Mutating a minibinder against ribonuclease VapC

A tryptophan lies on a helix of ribonuclease VapC from Actinomycetota, among the hydrophobic and charged residues of the site considered here. Facing that site is an 89-residue minibinder. Every structure and verdict that follows comes from a model's prediction, and none from an experiment.

The target sequence: MRRVFVDTGAFVAMRNRAEIEHLAARRTMGALIEAGVGLFTSNYVVAETYTALLVRAGRGEAVAWGTAFRAGRALELVRVDERVEDEAWSIIVAHQDKAWSYVDATSFALMEREGTDEAFAFDRDFTQRGLRVHPRASS

The starting binder: MAEKLLRTLAQIHFFFMIDVGKEMENDPEARRLLEEFRRYISKGYMERAVKAQRRLLFYLAEKRGIPNAEGIARAMERAYEEAKRRARQ

Modelled complex:
């Protein structure tokens, strides 16, 4: 029932011990597992995550992550199709004062299509979008 | 049906076990526990797989600091008990 979108920054923070958000990411994932939520992500986030790990953590870590993702059933993979891409572009155009990446816009569009407003993310774009972001930031 | 249990086990494995894999290769006890879990899950021995995963989870919590290991274990055990209940019906 309750579904949480997992963003690139969350995957990278969980995988790479050098990330400043590593410990917060581990706490957040523990809480999400305890809550029994459904986890999903997009094919765009998968591609971005592989590249981010490749650059920041090295080929060995990126390949290990990708192999485990493809073999496992930990998360649902939802594919970005043309309709989601069109909606993402509309979001970009409508928010002239934001510098949201194309991937983030596709994530926002996908989340709307899937009927969820919860994300596991560290990128402030998700908070700027008005989504319920894990971990929750202090106000 | 054990679908929830298998998903919970997969989540624990993906997020907490894979990301320490290199260090786990230098920890014979962690390797042994992980191999035991993998063997039980591949053979469908769900009770043994749950027990092995719990042992590994708490071992790594002590050595590596897995936050909320108790809450994760409770979620895993709830999913296992539900699967048992459905099997008896």
């Amino acid at each position: 029932m309750r579904r949480v979108f997992v963003d690139t920054g969350a995957f990278v923070a969980m995988r790479n011990r050098a990330e400043i958000e590593h410990l917060a990411a581990r706490r957040t994932m523990g809480a999400l597992i305890e809550a029994g939520v459904g986890l999903f992500t997009s094919n765009y986030v998968v591609a971005e995550t592989y590249t981010a790990l490749l650059v920041r953590a090295g080929r060995g870590e990126a390949v290990a992550w990708g192999t485990a993702f493809r073999a496992g059933r930990a998360l649902e993979l939802v594919r970005v199709d043309e309709r989601v891409e069109d909606e993402a572009w509309s979001i970009i155009v409508a928010h002239q004062d934001k510098a949201w990446s194309y991937v983030d816009a596709t994530s926002f569009a996908l989340m709307e299509r899937e009927g969820t407003d919860e994300a596991f993310a560290f990128d402030r774009d998700f908070t700027q979008r008005g989504l319920r972001v894990h971990p929750r930031a202090s106000s | 049906m054990a679908e929830k249990l298998l998903r919970t086990l997969a989540q624990i494995h993906f997020f907490f076990m894979i990301d320490v894999g290199k260090e786990m290769e230098n920890d014979p006890e962690a390797r042994r526990l992980l191999e035991e879990f993998r063997r039980y899950i591949s053979k469908g021995y769900m009770e043994r797989a749950v027990k092995a995963q719990r042992r590994l989870l708490f071992y790594l919590a002590e050595k590596r600091g897995i936050p909320n290991a108790e809450g994760i274990a409770r979620a895993m055990e709830r999913a296992y008990e539900e699967a048992k209940r459905r099997a008896r019906q």

Each step mutates the parent sequence, meaning the best design so far, and is judged against it.

Binder Thr8 only grazes target Ile33, while binder Lys22 forms a salt bridge with target Glu61. Does T8Y/K22N push the predicted affinity up or down? Down, a long way. The model cannot place the binder with confidence, and the pair is dropped. Either the added bulk or the lost charge could be responsible.

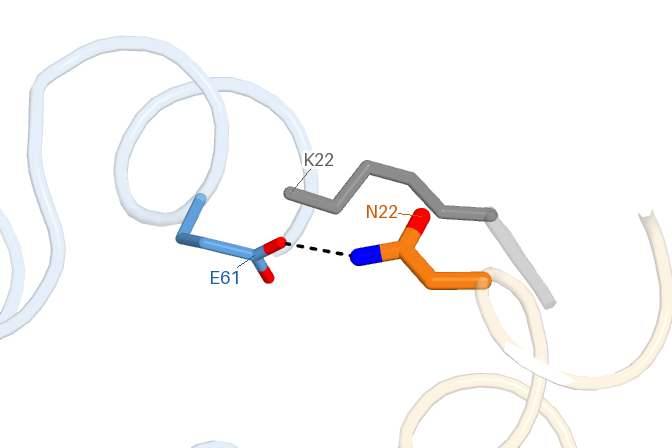
K22N beside target Glu61, with the old side chain in gray, the new one in orange and the target's residues in blue. The close-ups each come from a single predicted structure, whose polar contacts are dashed; the description keeps to bonds found in a majority of the models.

Binder Phe16 rests against target Met14, Arg26, Met29 and Ile33. Binder Ile18 touches target Arg15 and Ala68, and its backbone hydrogen bonds to that arginine. Is F16A/I18M predicted to bind more strongly than the parent sequence? No, far more weakly, with no reliable binding position. Removing a well-packed ring probably leaves a gap, though the two mutations cannot be separated.

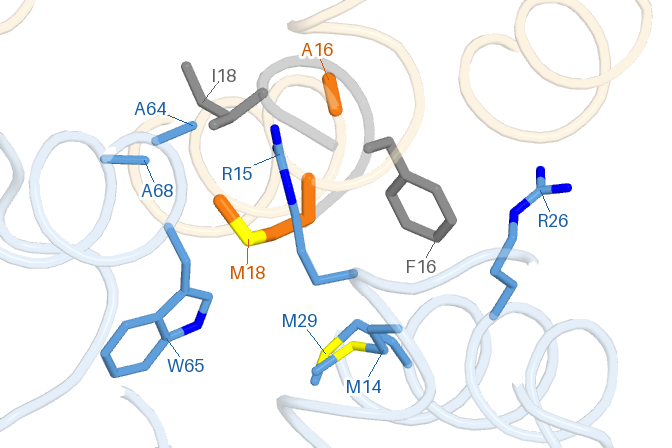
F16A/I18M with target Met14, Arg15, Arg26, Met29, Trp65 and Ala68.

Binder Ala30 and Gln53, on the third and fourth helices, have no lasting contact with the target. Will the target be held less tightly in the model after A30F/Q53F? No, more tightly, and both mutations are carried forward. Neither new ring engages the target. Elsewhere, binder Gln11 moves its hydrogen bond from the backbone of target Ala74 to that of Val37, and binder Arg7 meets target Met1. Binder Phe15 trades target Phe11 for Arg26, and binder Phe14 loses target Trp65. The benefit is probably indirect, perhaps through the binder's own packing, and neither mutation can be credited alone.

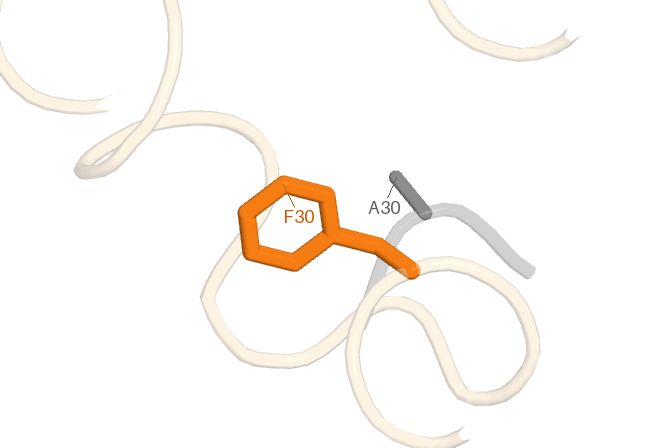
A30F, with no target residue near enough to draw.

Binder Arg64, on the fourth helix, hydrogen bonds through its backbone to target Arg26. What does R64K do to recognition of the target? Predicted recognition suffers, so arginine stays. The lysine only brushes target Arg26. Since the charge is unchanged, a small shift of the backbone may be the cause.

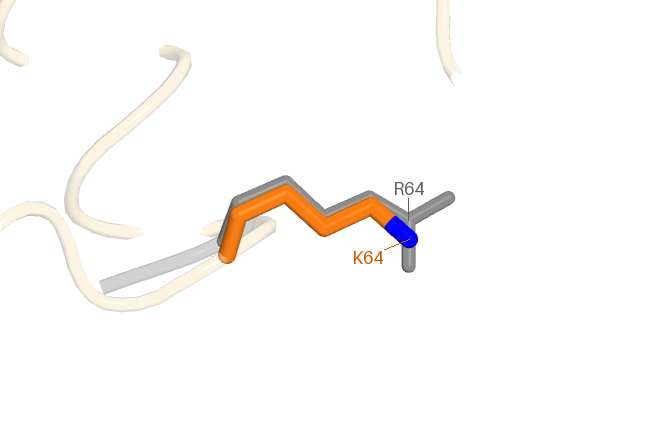
R64K, with no target residue close enough to show.

Binder Glu29, on the third helix, has no regular partner on the target. Would you estimate that E29K strengthens, weakens or preserves binding? It weakens binding, by the computed estimate, and is set aside. The lysine finds no partner either, so the contacts do not explain the loss.

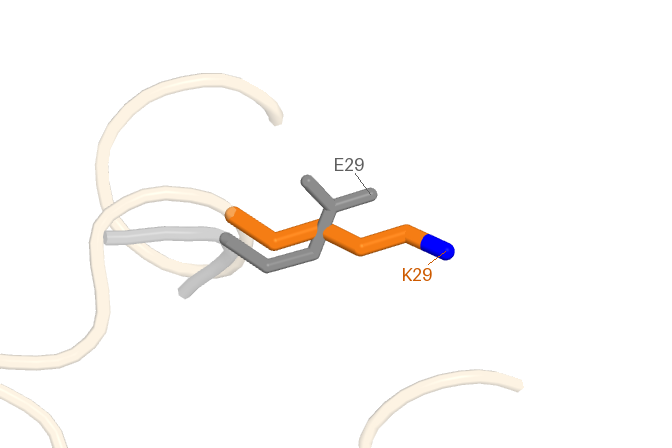
E29K, with no target residue within drawing distance.

Binder Arg7 lies against target Met1, and binder Arg74 forms a salt bridge with target Glu34. If you were ordering R7E/R74H, would you expect better or worse binding? Much worse, the prediction says, and no convincing complex forms. Mostly neutral histidine is probably a poor substitute in the salt bridge, but the charge reversal at position 7 may matter too.

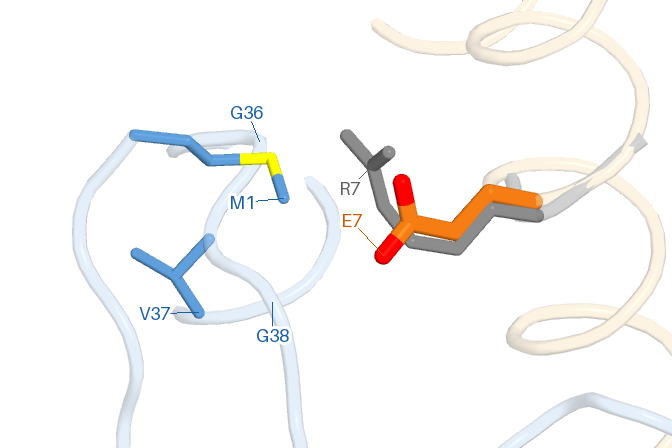
R7E near target Met1, Gly36, Val37 and Gly38.

Binder Lys22, on the second helix, still pairs with target Glu61. Which way does K22N alone move the predicted affinity? Sharply down, so lysine stays. The asparagine merely skims target Arg15, Glu61 and Ala64, and is presumably too short and too neutral to replace the salt bridge. This mutation could also account for the result of T8Y/K22N.

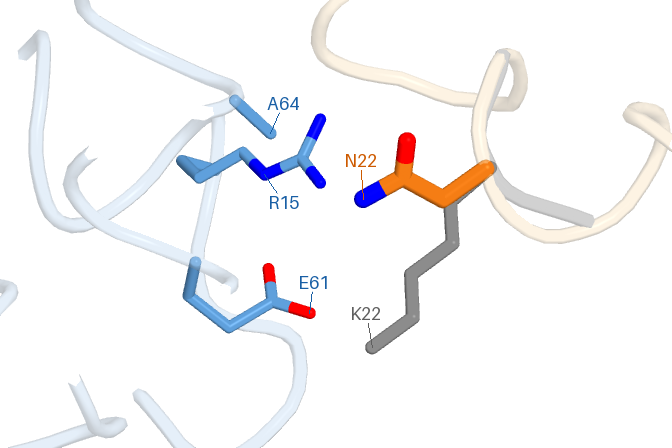
K22N with target Arg15, Glu61 and Ala64.

Next door, binder Glu23 forms a salt bridge with target Arg17. Is E23A a stronger binder in the model? No, about equivalent, and the parent sequence is kept. The alanine loses touch with the target. Meanwhile binder Phe14 regains target Trp65, binder Phe15 exchanges target Arg26 and Ile33 for Phe11 and Met14, and binder Ile18 leaves target Met14. Either this bridge contributes little or the repacking offsets its loss.

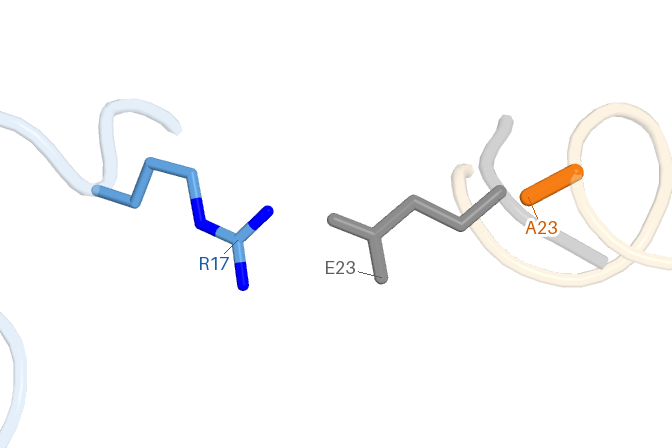
E23A beside target Arg17.

Binder Ile12 leans on target Ile33, and binder Asn68, in a loop, hydrogen bonds to target Glu34. Will the modelled grip be looser after I12H/N68L? Yes, much looser, with no dependable placement. One mutation makes a greasy contact polar and the other removes a hydrogen-bonding group, so either mismatch could be to blame.

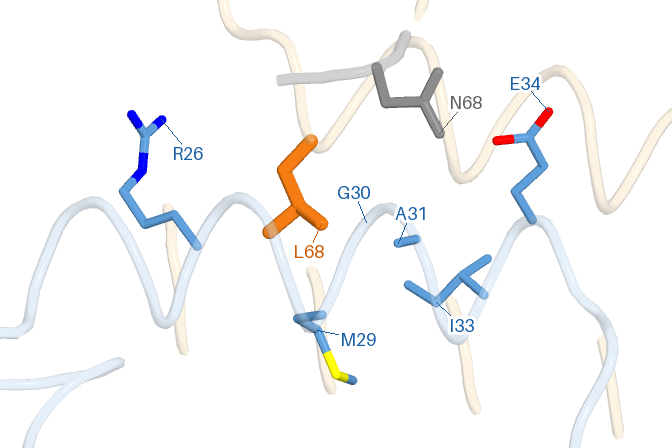
N68L laid onto the parent's pose, with target Arg26, Met29, Gly30, Ala31, Ile33 and Glu34.

Binder Phe14, on the first helix, sits among target Phe11, Ala68, Phe69, Ala74 and Leu75. How does F14M affect recognition? Predicted recognition improves, and this variant becomes the parent sequence. Methionine keeps those neighbours and also reaches target Trp65. Binder Phe15 regains target Phe11 and Met14, and binder Gln11 bonds to the backbone of target Ala74 again, while binder Arg7 and Ile12 loosen their contacts. In this background, a flexible hydrophobic chain may let the helix settle better.

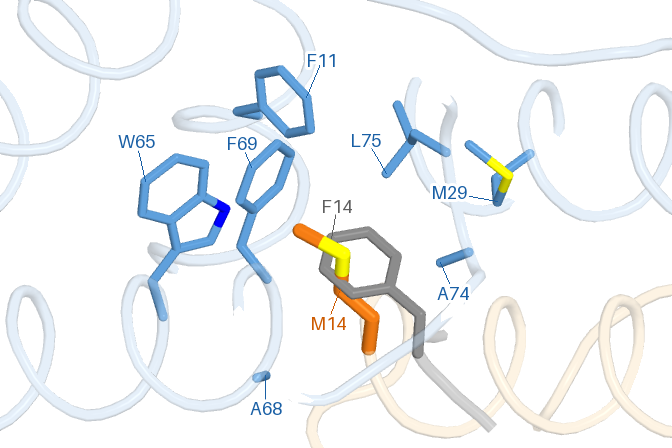
F14M among target Phe11, Met29, Trp65, Ala68, Phe69, Ala74 and Leu75.

Binder Ile12 now just reaches target Ile33, while binder Phe16 covers target Met14, Arg26 and Met29. Does I12V/F16L strengthen, weaken or preserve binding? It weakens it greatly, by the model's estimate. The valine does nestle against target Ile33, but the leucine holds no contact and the binder shifts. Binder Met14 loses target Trp65, and binder Phe15 slides off target Phe11 and Met14. As with F16A/I18M, the missing ring is a likely but unisolated cause.

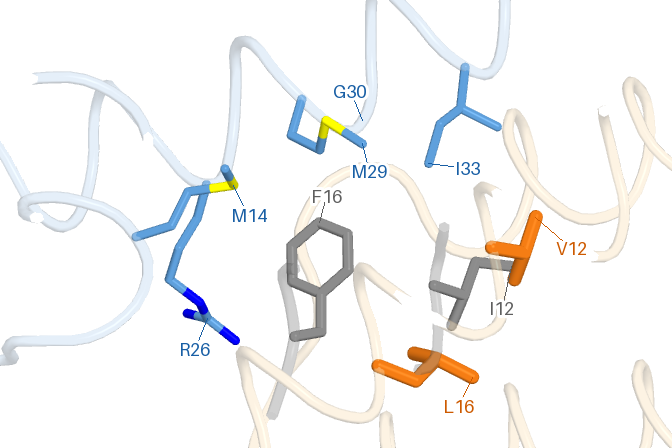
I12V/F16L with target Met14, Arg26, Met29, Gly30 and Ile33.

Binder Gly71, on the fifth helix, has only a glancing contact with target Glu34. Before ordering G71A, should you expect it to bind better or worse? Worse; predicted binding drops, and glycine stays. The new methyl group sits against target Glu34. It may crowd the charged side chain, a reminder that added contact need not help.

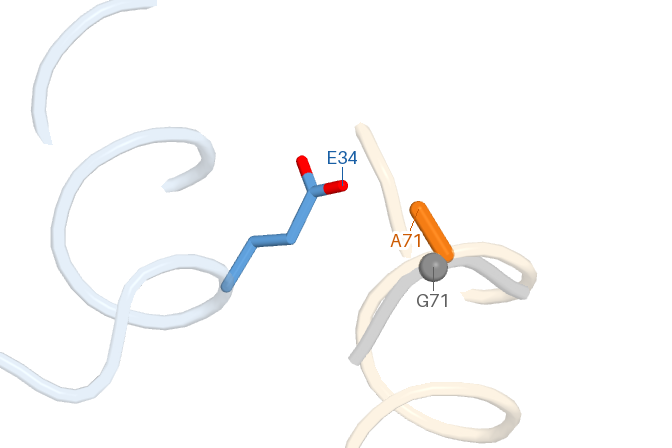
G71A beside target Glu34.

Binder Phe15 is surrounded by target Phe11, Met14, Met29, Leu39 and Leu75. Would you say F15H raises or lowers the computed affinity? It lowers it severely, and the binder's position becomes uncertain. Histidine is smaller and more polar, and these oily neighbours probably offer its nitrogens little in return for the water they lose.

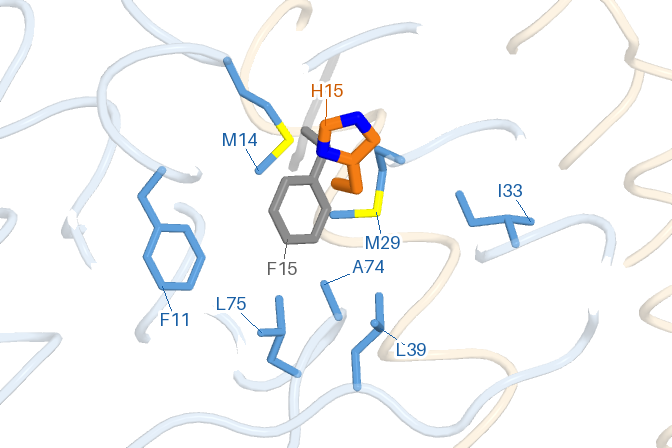
F15H among target Phe11, Met14, Met29, Ile33, Leu39, Ala74 and Leu75.

Binder Pro67, in a loop, touches target Arg26 and Arg27. Is P67Q predicted to be stronger than the parent sequence? No, much weaker. Glutamine touches the same arginines, so the contacts give no explanation. Proline's rigidity may be what holds the loop in shape.

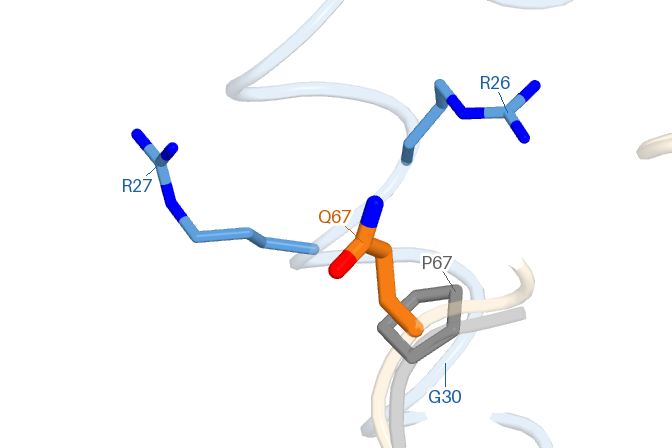
P67Q with target Arg26, Arg27 and Gly30.

Binder Arg7 lightly brushes target Gly36, Arg73 and Ala74, and binder Phe15 still fills its hydrophobic pocket. Will the target be bound less tightly after R7K/F15W? Yes, far less tightly in the prediction, which finds no trustworthy arrangement. Tryptophan may be too large for the pocket, although a contribution from the lysine cannot be excluded.

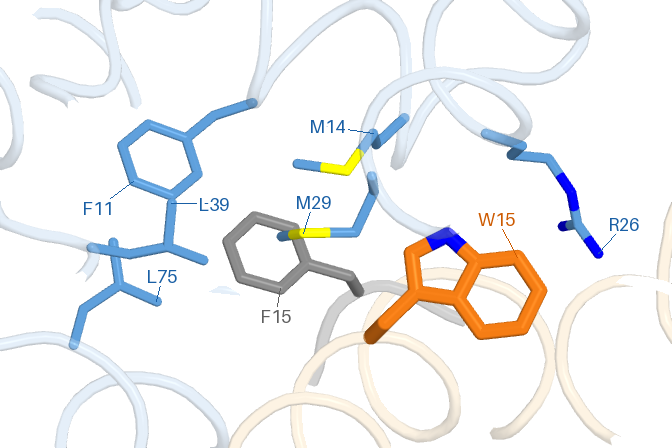
F15W among target Phe11, Met14, Arg26, Met29, Leu39 and Leu75.

Binder Met17, in the loop after the first helix, lies along target Arg15. What happens to recognition with M17N? It improves in the model, and the mutation joins the parent sequence. Asparagine keeps that contact and adds hydrogen bonds to target Arg15 and the backbone of target Met14, while binder Pro67 loses target Arg26. A short amide seems to suit these polar groups better than a greasy chain does.

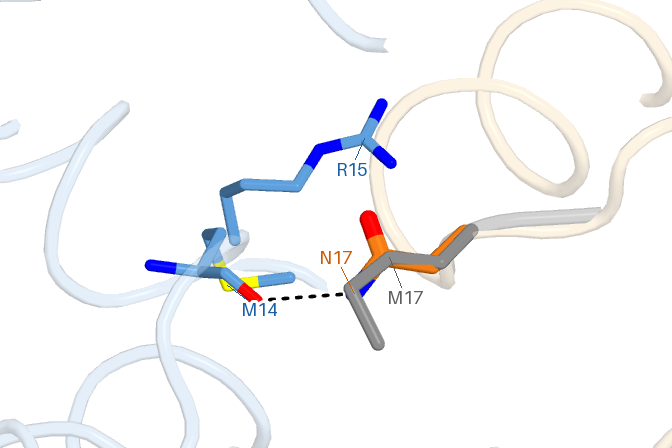
M17N with target Met14 and Arg15.

Binder Ala10 touches target Arg73 and Ala74, and binder Phe15 keeps its usual pocket. What is your estimate for A10E/F15M: is binding strengthened, weakened or preserved? Heavily weakened, as computed. The glutamate makes no lasting contact despite the nearby arginine, and the methionine reaches only target Met29. Binder Leu6, Gln11 and Met14 lose target Arg73, Leu39 and Phe11, respectively. An underfilled pocket is a plausible cause, but the glutamate may share the blame.

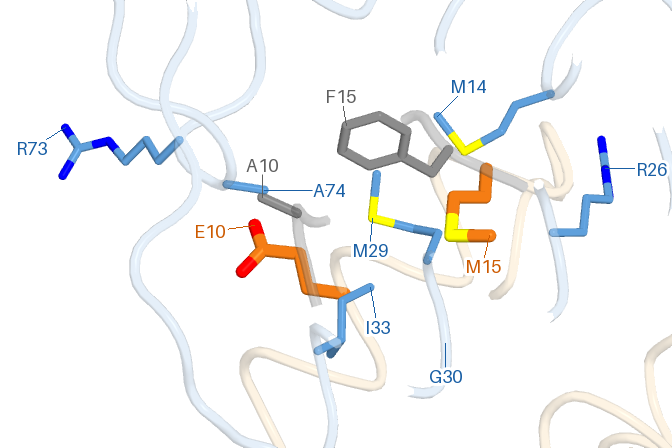
A10E/F15M with target Met14, Arg26, Met29, Ile33, Arg73 and Ala74.

Binder Glu3, early in the first helix, forms a salt bridge with target Arg73. Would ordering E3R get you a better or a worse binder? A far worse one, according to the model. The new arginine has no steady partner, and binder Leu6 and Gln11 again lose target Arg73 and Leu39, though binder Pro67 regains target Arg26. Turning attraction into repulsion probably loosens this end of the helix.

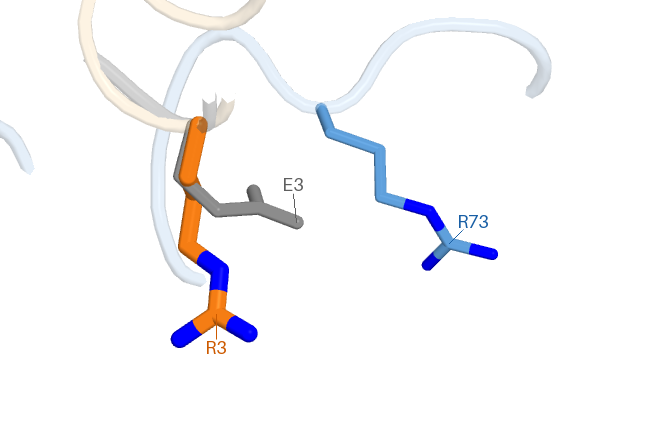
E3R beside target Arg73.

Binder Met14 contacts target Phe11, Trp65, Phe69, Ala74 and Leu75, and the backbone of binder Arg64 still bonds to target Arg26. Does M14F/R64F send the predicted affinity up or down? Up, and both mutations are kept. The restored ring retains target Trp65 and trades target Leu75 for Ala68, while binder Leu6 and Ala10 lose target Arg73 and Ala74, respectively. Binder Phe64 preserves the backbone hydrogen bond, so that bond evidently needs no positive side chain. The earlier gain from F14M makes it tempting to credit R64F, but no variant isolates it.

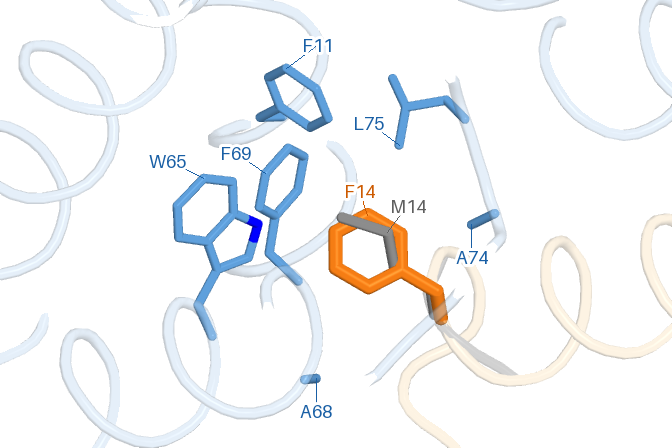
M14F among target Phe11, Trp65, Ala68, Phe69, Ala74 and Leu75.

This variant is the best overall. It differs from the start by M17N/A30F/Q53F/R64F, has a confidently modelled interface, and is predicted to bind far better than the starting design.

Its sequence: MAEKLLRTLAQIHFFFNIDVGKEMENDPEFRRLLEEFRRYISKGYMERAVKAFRRLLFYLAEKFGIPNAEGIARAMERAYEEAKRRARQ

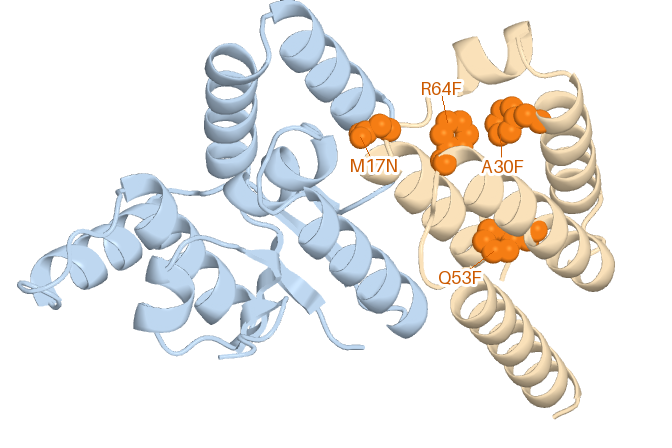
The whole final complex, with the target in pale blue, the binder in pale orange and the side chains that differ from the start as orange spheres.

The predictions favor a binder whose first helix presents large hydrophobic side chains at positions 14 to 16. Position 14 takes phenylalanine or methionine against target Phe11, Trp65 and Phe69. Position 15 favors phenylalanine among target Met14, Met29, Leu39 and Leu75, and position 16 appears to want it too, over target Met14, Arg26 and Met29. Every variant that replaces the ring at 15 or 16 fares much worse, although only F15H does so alone.

Around this core, the predictions favor hydrogen bonds: binder Asn17 to target Met14 and Arg15, binder Gln11 to target Ala74, binder Asn68 to target Glu34, and the binder's backbone at 64 and 65 to target Arg26. They also favor the phenylalanine pair at binder positions 30 and 53, away from the target. Binder Glu3, Lys22 and Pro67 are best retained, even though their earlier contacts are not prominent in the final model, whereas binder Glu23 can become alanine with little effect. The predictions advise against a polar residue in the central pocket, lysine at binder position 29 or 64, and even an added methyl group at binder Gly71.